Interviewer: The site on this target, a DUF4160 domain-containing protein from Actinomycetes, includes a phenylalanine on a strand near the start of the chain. Here are the two partners.

Target: MPKLSFFYGISIYMYPRDHNPPHFHAIYGEFSAQVLISNGLLVNGSLPRRAERLVREWLHAHQNEIYQAWINLQGGKSVEAIEPLR

Starting minibinder: SGELLDLAKAESKALHDEYHRALDRFLMAQNDGGSSPGEVRRAKREMRRAYRRANREFRRVMRKYPGMTEEDRQDFMEFMFA

Computed backbone of the complex, before any changes:
């Protein structure tokens, strides 16, 4: 399972052959959530407010790359790590 | 320098391994359509417990080796949790 990025203690994962709609998983300490790529909505979990804000900033900065990673993984291709949030 | 980082990693390896095993089990259970809600809840609880143990060890080791450089402290955090 590829880890796409790590920043401020937040790990970003994406699964191959996952269900729609396009999403990734954010892990922050004991917290986890699925995050919709289209709009940054958190589903199936929660993150502390600051971590949620940082994840959305990262999504906004890299949305096209993140969506392309989703497409590649669902198509059976590997993906490269995405630049962490500064 | 790097010797303190190596000691910190070695000292924390058991809890690092426990945390990452529990995290992997949780992530797989959450994404597997065959896992029951109870199985997912149990895996999340085990991951949370393992995280708390690993984080307590991380803090203890950071206090034990205050001479680590900032770069080594960052590498240790990434070892434990990334």
């Amino acid at each position: 399972m590829p880890k796409l990025s790590f920043f401020y203690g937040i790990s970003i994962y994406m699964y191959p052959r996952d269900h729609n709609p396009p999403h990734f998983h954010a892990i922050y300490g004991e917290f986890s959530a699925q995050v919709l790529i289209s709009n940054g909505l958190l589903v199936n979990g929660s993150l502390p407010r600051r971590a949620e804000r940082l994840v959305r900033e990262w999504l906004h900065a890299h949305q096209n790359e993140i969506y392309q990673a989703w497409i590649n993984l669902q198509g059976g291709k590997s993906v490269e790590a995405i630049e962490p949030l500064r | 320098s790097g010797e303190l980082l190596d000691l910190a990693k070695a000292e924390s390896k058991a809890l690092h391994d426990e945390y990452h095993r529990a995290l992997d089990r949780f992530l797989m259970a959450q994404n597997d359509g065959g896992s029951s809600p109870g199985e997912v809840r149990r895996a999340k609880r085990e991951m949370r417990r393992a995280y708390r143990r690993a984080n307590r060890e991380f803090r203890r080791v950071m206090r034990k080796y205050p001479g680590m450089t900032e770069e080594d402290r960052q590498d240790f955090m990434e070892f434990m949790f990334a």

How do they meet?

Designer: The binder's first helix lies against target Tyr13, Tyr15, Ile27 and Ser32. Its second faces the target loop at Gly29 and Glu30, while its third helix and tail reach that phenylalanine, Phe6, and nearby Lys3. Every structure and outcome here comes from prediction, and none has been measured.

Interviewer: The first step is F26S. In the binder's first helix, Phe26 rests against target Ser32. What happens?

Designer: It ranks far worse than the starting design, and the model cannot place the binder with confidence. Serine probably leaves bare the surface that the broad ring covers. Phe26 stays.

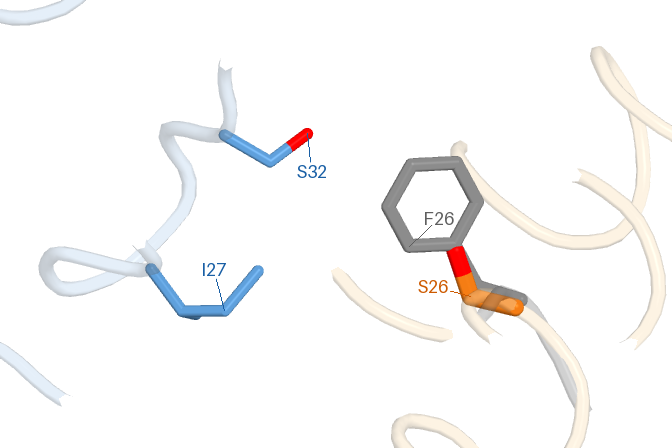
F26S near target Ile27 and Ser32, with the old side chain gray, the new one orange and target residues blue. Dashes in these pictures mark polar contacts in a single prediction; the description keeps to bonds found in a majority of the models.

Interviewer: What about A82Y? Ala82, at the binder's tail, touches target Phe6 and makes a backbone hydrogen bond to Lys3.

Designer: That comes out ahead in the prediction and becomes the best design so far. Tyr82 keeps the backbone bond, lies against target Lys3, Ser5, Phe6 and Ser11, and hydrogen bonds to the backbone of Lys3 and Ser5. A large ring with a polar tip seems to suit this patch, offering both surface to bury and a partner for backbone groups.

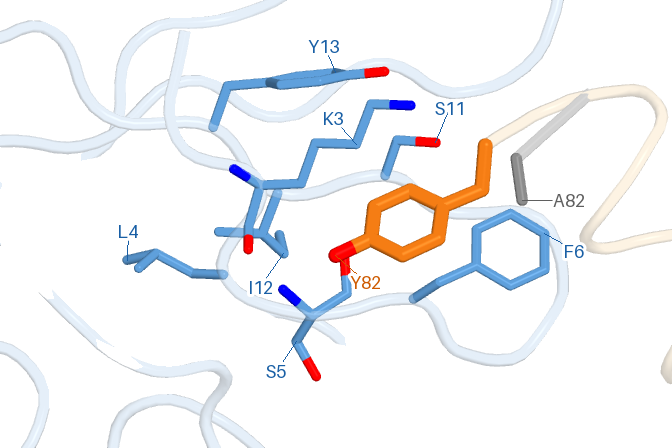
A82Y beside target Lys3, Ser5, Phe6, Ser11 and Tyr13.

Interviewer: Next is L27S, in the first helix. Leu27 contacts target Met1, Tyr13 and Tyr15, with a backbone hydrogen bond to Tyr15.

Designer: The mutation is predicted to weaken binding. The binder adopts a different pose, with Ser27 against target Leu41. Leucine's greasy side chain likely helps seat the helix among the methionine and tyrosines, which a small polar one cannot do. Leu27 is kept.

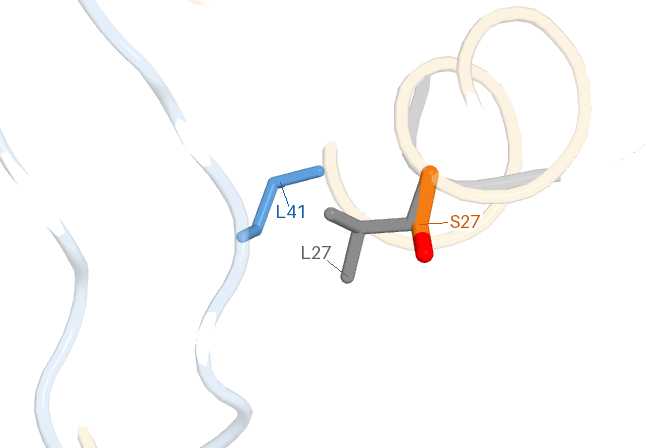
L27S near target Leu41, with the old binder laid onto the new pose.

Interviewer: Further along that helix, Asn31 leans on target Tyr15. How does N31Q fare?

Designer: It ranks about the same as the best design so far. Gln31 also touches Tyr15, so carrying the amide on a longer arm apparently adds nothing. Asn31 remains for the next step.

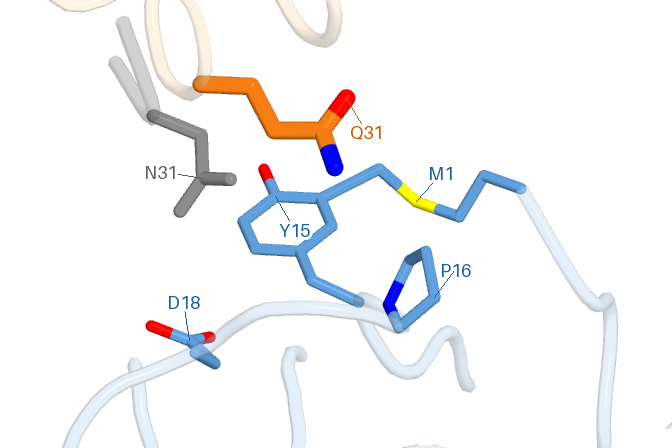
N31Q with target Met1, Tyr15, Pro16 and Asp18.

Interviewer: Y82I replaces the binder tyrosine that contacts target Lys3, Ser5, Phe6 and Ser11 and bonds to the backbone there.

Designer: It falls far behind in the prediction, with no reliable docking, so Tyr82 stays. Isoleucine has neither a flat ring nor a hydroxyl. Since even alanine docks at this position, the branching close to the backbone may be an additional problem.

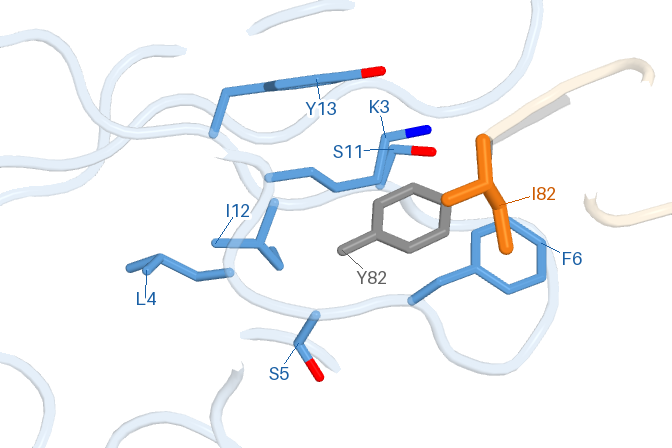
Y82I at the target stretches from Lys3 to Phe6 and Ser11 to Tyr13.

Interviewer: And F26K, which puts lysine where the binder's ring meets target Ser32?

Designer: It is predicted to impair binding severely and is dropped. No trustworthy arrangement of the complex emerges. Lysine is long, but it is also thin, flexible and charged, so length alone does not seem to replace the ring.

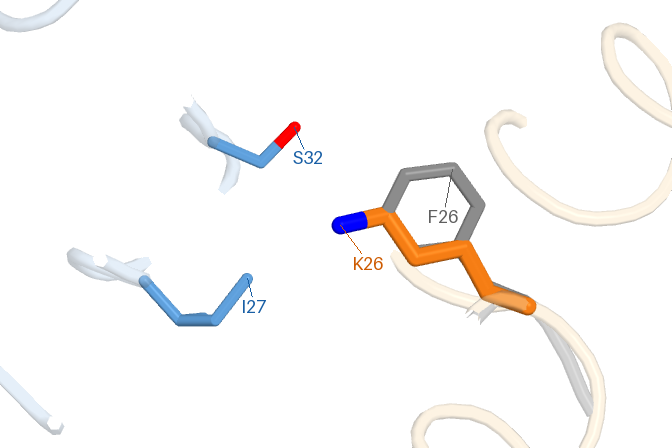
F26K near target Ile27 and Ser32, with the variant laid onto the earlier design's pose.

Interviewer: N31S changes the binder asparagine that sits against target Tyr15. What is the result?

Designer: This ranks better and is carried forward. Ser31 keeps the Tyr15 contact and adds a hydrogen bond to target Asp18. Elsewhere, binder Leu27 gains target His25 and binder Met28 gains Tyr15, while binder Phe81 loses its touch on Phe6. The short side chain may let the helix settle with the hydroxyl facing the carboxylate, a bond that neither asparagine nor glutamine shows.

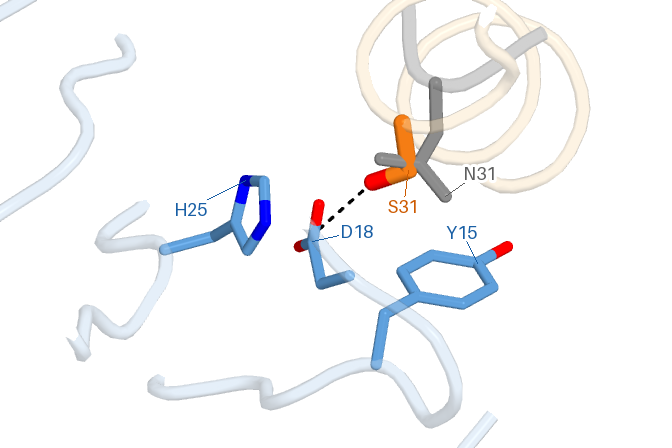
N31S among target Tyr15, Asp18 and His25.

Interviewer: Asp24, also in the first helix, only grazes target Met1 and Tyr15. What does D24M do?

Designer: It comes out level in the prediction and is not adopted. Met24 settles against target Met1 and Tyr13, and binder Leu27 picks up target Ile27. The contacts don't explain why this brings no gain, a reminder that more contact need not mean a better design.

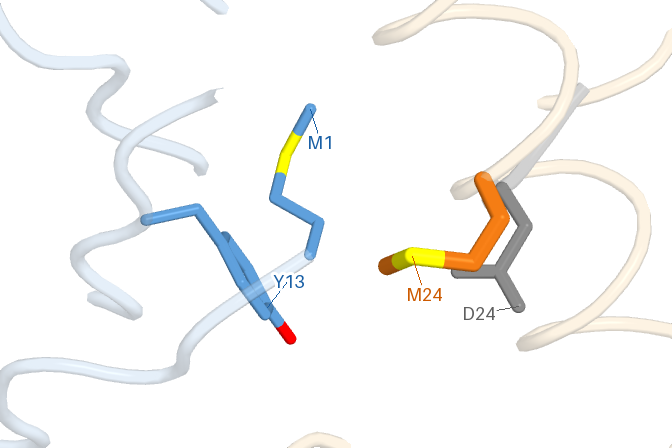
D24M next to target Met1 and Tyr13.

Interviewer: In the binder's second helix, Tyr51 covers target Gly29 and Glu30. The mutation is Y51F.

Designer: Binding is predicted to weaken sharply, and the binder's placement becomes uncertain. Only a hydroxyl is removed, and Tyr51 shows no hydrogen bond to the target, so the contacts leave this unexplained. Perhaps a wholly nonpolar ring is poorly suited to an acidic loop. Tyr51 is retained.

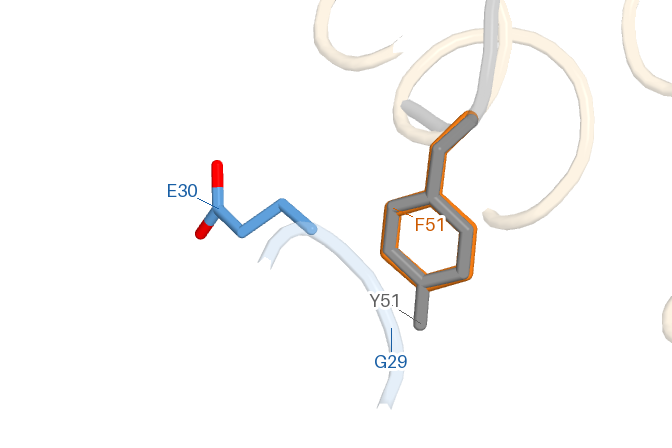
Y51F by target Gly29 and Glu30.

Interviewer: Now Y82N. Binder Tyr82 spans target Lys3, Ser5, Phe6 and Ser11, with hydrogen bonds to Lys3 and the Ser5 backbone.

Designer: It ranks far worse and is set aside. Asn82 holds the backbone bond to Lys3 and the Phe6 contact but loses the rest, and a backbone bond regained between binder Leu27 and target Tyr15 does not compensate. Polarity without the ring's reach appears insufficient.

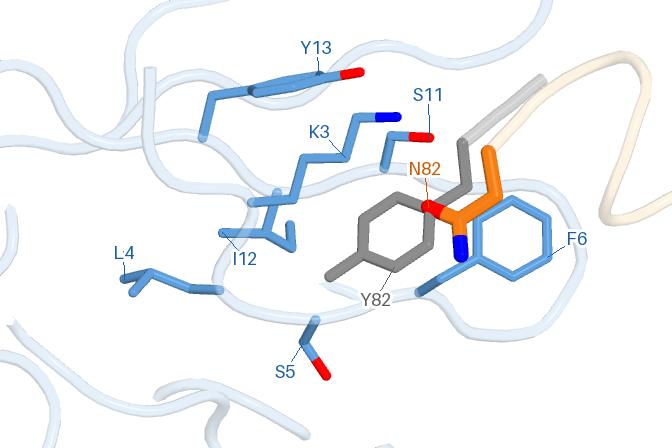
Y82N with target Lys3, Ser5, Phe6, Ser11 and their neighbours.

Interviewer: Glu78, in the binder's third helix, lies against target Phe6. How about E78W?

Designer: That comes out far behind in the prediction, without a dependable pose. Pairing two aromatic rings sounds attractive, but tryptophan may be too bulky and rigid for the space beside Phe6. Glu78 stays.

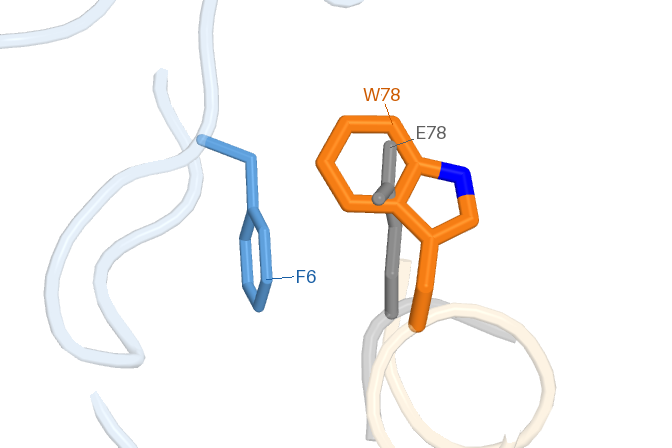
E78W next to target Phe6.

Interviewer: K44T is in the second helix, where Lys44 just brushes target Ser32.

Designer: The mutation is predicted to impair binding, so the lysine is kept. Thr44 makes no lasting contact with the target. Losing so faint a contact hardly explains the result, though threonine is less favorable in a helix, and a positive charge may be useful near the target's acidic loop.

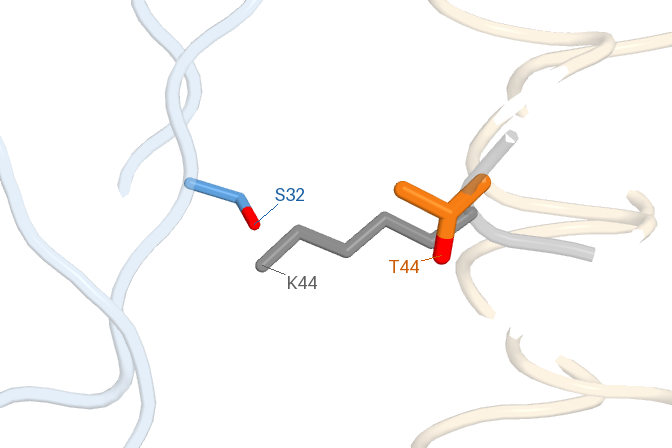
K44T near target Ser32.

Interviewer: What follows from F26P, at the binder phenylalanine that rests on target Ser32?

Designer: It ranks far worse and is not kept. The binder docks differently, and Pro26 has no consistent contact with the target. Proline probably distorts the helix, but serine and lysine also fare badly here, so the missing ring is the likely common cause.

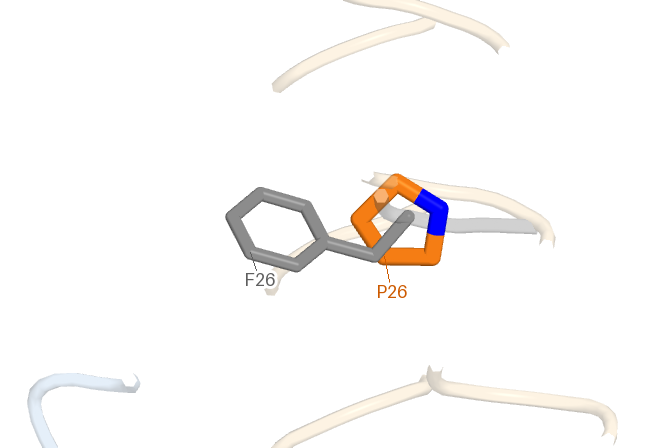
F26P, with the old binder laid onto the new pose and no target residue close enough to be drawn.

Interviewer: Then there is Y19P. Tyr19, earlier in that binder helix, makes only glancing contact with target Ile27.

Designer: It is predicted to weaken binding greatly, and the model settles on no convincing complex. Proline lacks the backbone hydrogen a helix needs, so it may disrupt the segment that presents binder Leu23, Phe26 and Leu27. This step cannot separate that effect from losing the ring. Tyr19 remains.

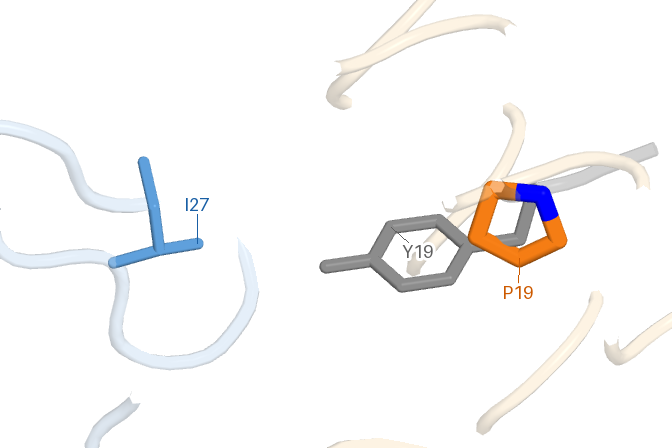
Y19P near target Ile27, with the variant laid onto the earlier design's pose.

Interviewer: Met47, in the binder's second helix, skims target Gly29 and Glu30. How does M47R compare?

Designer: It is predicted to improve binding, making this the best design so far. Arg47 lies along Glu30 and hydrogen bonds to the backbone of both Gly29 and Glu30. Binder Arg48 gives up its own bond to the Glu30 backbone, while Tyr82 gains a backbone bond to target Tyr13. Arginine's long reach and hydrogen-bond donors plausibly suit the loop's backbone carbonyls, which methionine cannot satisfy.

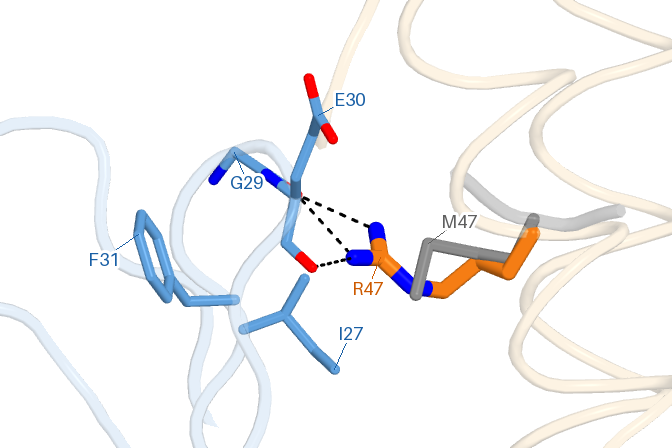
M47R with target Ile27, Gly29, Glu30 and Phe31.

Interviewer: One helical turn on, Y51W replaces the binder tyrosine lying over target Gly29 and Glu30.

Designer: Predicted binding is essentially unchanged, and Tyr51 stays. Trp51 covers the same residues. Tyrosine and tryptophan both carry a polar group on an aromatic side chain and both extend further than phenylalanine, so either property could be what this position needs.

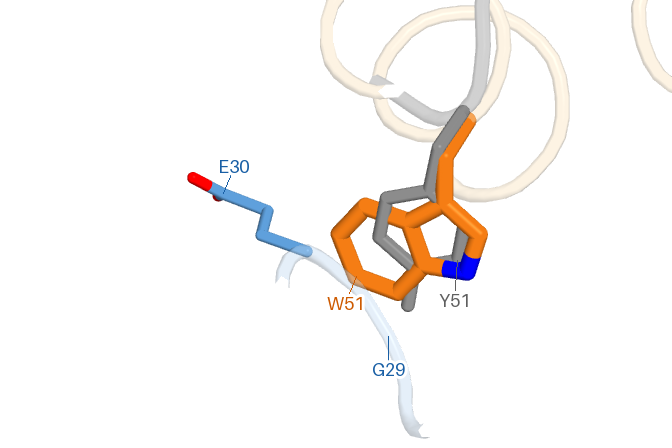
Y51W over target Gly29 and Glu30.

Interviewer: What about Y82M? Binder Tyr82 now touches target Lys3, Ser5, Phe6, Ser11 and Tyr13, with hydrogen bonds to Lys3, Ser5 and Tyr13.

Designer: It comes out behind in the prediction and is not taken up. Met82 preserves the backbone bonds to Lys3 and Tyr13, but lies against only Phe6 and loses the Ser5 bond. A slender chain evidently cannot cover the patch as the ring does.

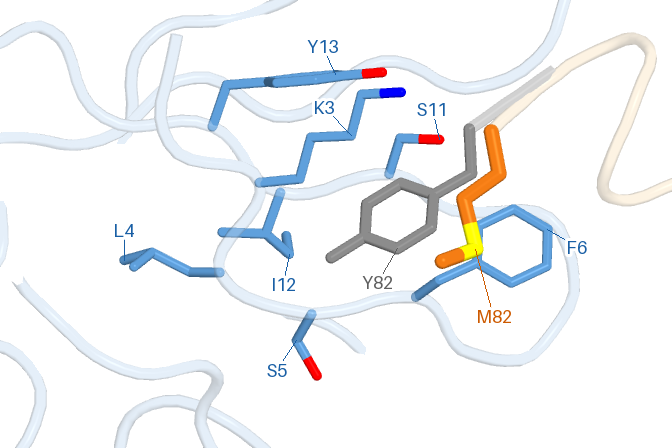
Y82M facing target Lys3, Ser5, Phe6, Ser11 and Tyr13.

Interviewer: And Y82L, replacing that same tyrosine and its spread from target Lys3 to Tyr13?

Designer: That ranks far worse, leaving Tyr82 in place. Leu82 keeps the backbone bonds to Lys3 and Tyr13 and touches Lys3 and Phe6. The Ser5 bond and the other contacts go, as does binder Phe81's backbone bond to target Ser11. Hydrophobic bulk alone seems a poor substitute for tyrosine's shape and hydroxyl.

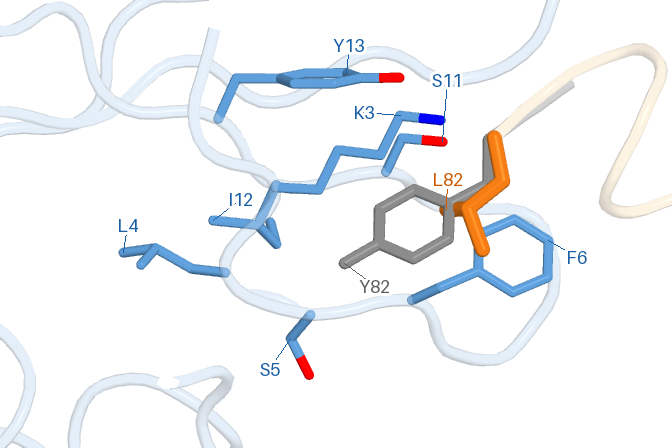
Y82L alongside target Lys3, Ser5, Phe6, Ser11 and Tyr13.

Interviewer: E78M changes the third-helix glutamate that rests against target Phe6. What happens there?

Designer: It ranks about the same, so Glu78 is retained. Met78 touches Phe6 too. The charge therefore looks dispensable, and the contrast with tryptophan suggests that a slim, flexible side chain is what fits.

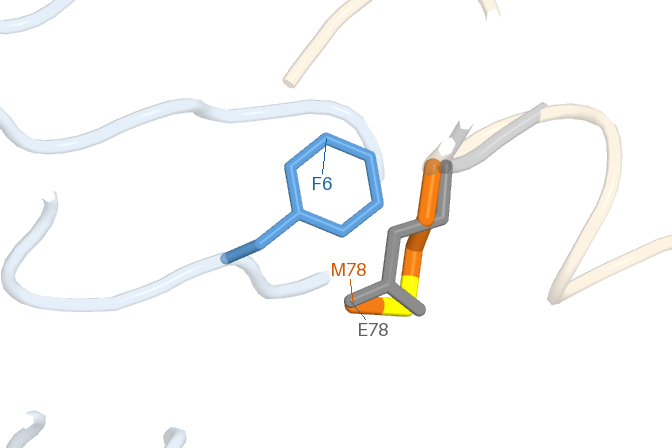
E78M beside target Phe6.

Interviewer: Which design is best overall?

Designer: The one carrying N31S/M47R/A82Y. It ranks far better than the start, and its interface is predicted with confidence.

Final minibinder: SGELLDLAKAESKALHDEYHRALDRFLMAQSDGGSSPGEVRRAKRERRRAYRRANREFRRVMRKYPGMTEEDRQDFMEFMFY

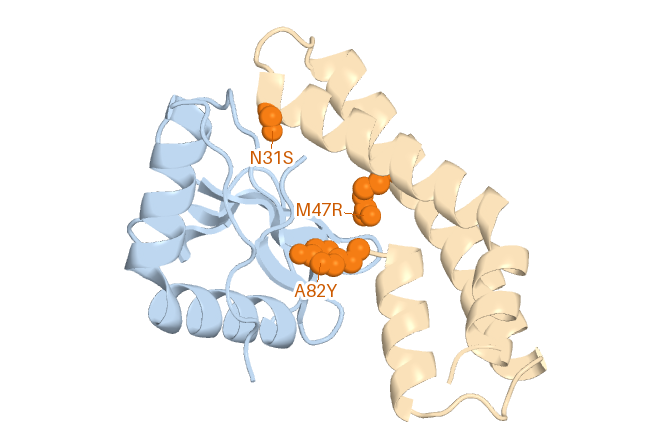
The whole final complex, with the target pale blue, the binder pale orange and side chains that differ from the start as orange spheres.

Interviewer: So what does this target want from a binder?

Designer: Along the binder's first helix, the predictions favor an aromatic Phe26 against target Ser32 and a hydrophobic Leu27 among target Met1, Tyr13 and His25. They favor a small hydroxyl at binder position 31, which in the final model bonds to target Asp18 and His25. Binder Leu23, Met28 and Gln30 add contacts, although no step tests them.

At the target's Gly29 and Glu30 loop, they favor Arg47 bonding to the backbone and tyrosine or tryptophan at position 51, alongside binder Arg52's salt bridge to Glu30. Around target Phe6, they favor a slim side chain at binder position 78 and tyrosine at 82, ahead of every alternative tried there.

They count against proline in the first helix, serine at binder positions 26 or 27, lysine at 26, threonine at 44, phenylalanine at 51, tryptophan at 78, and giving up the ring and hydroxyl at the tail.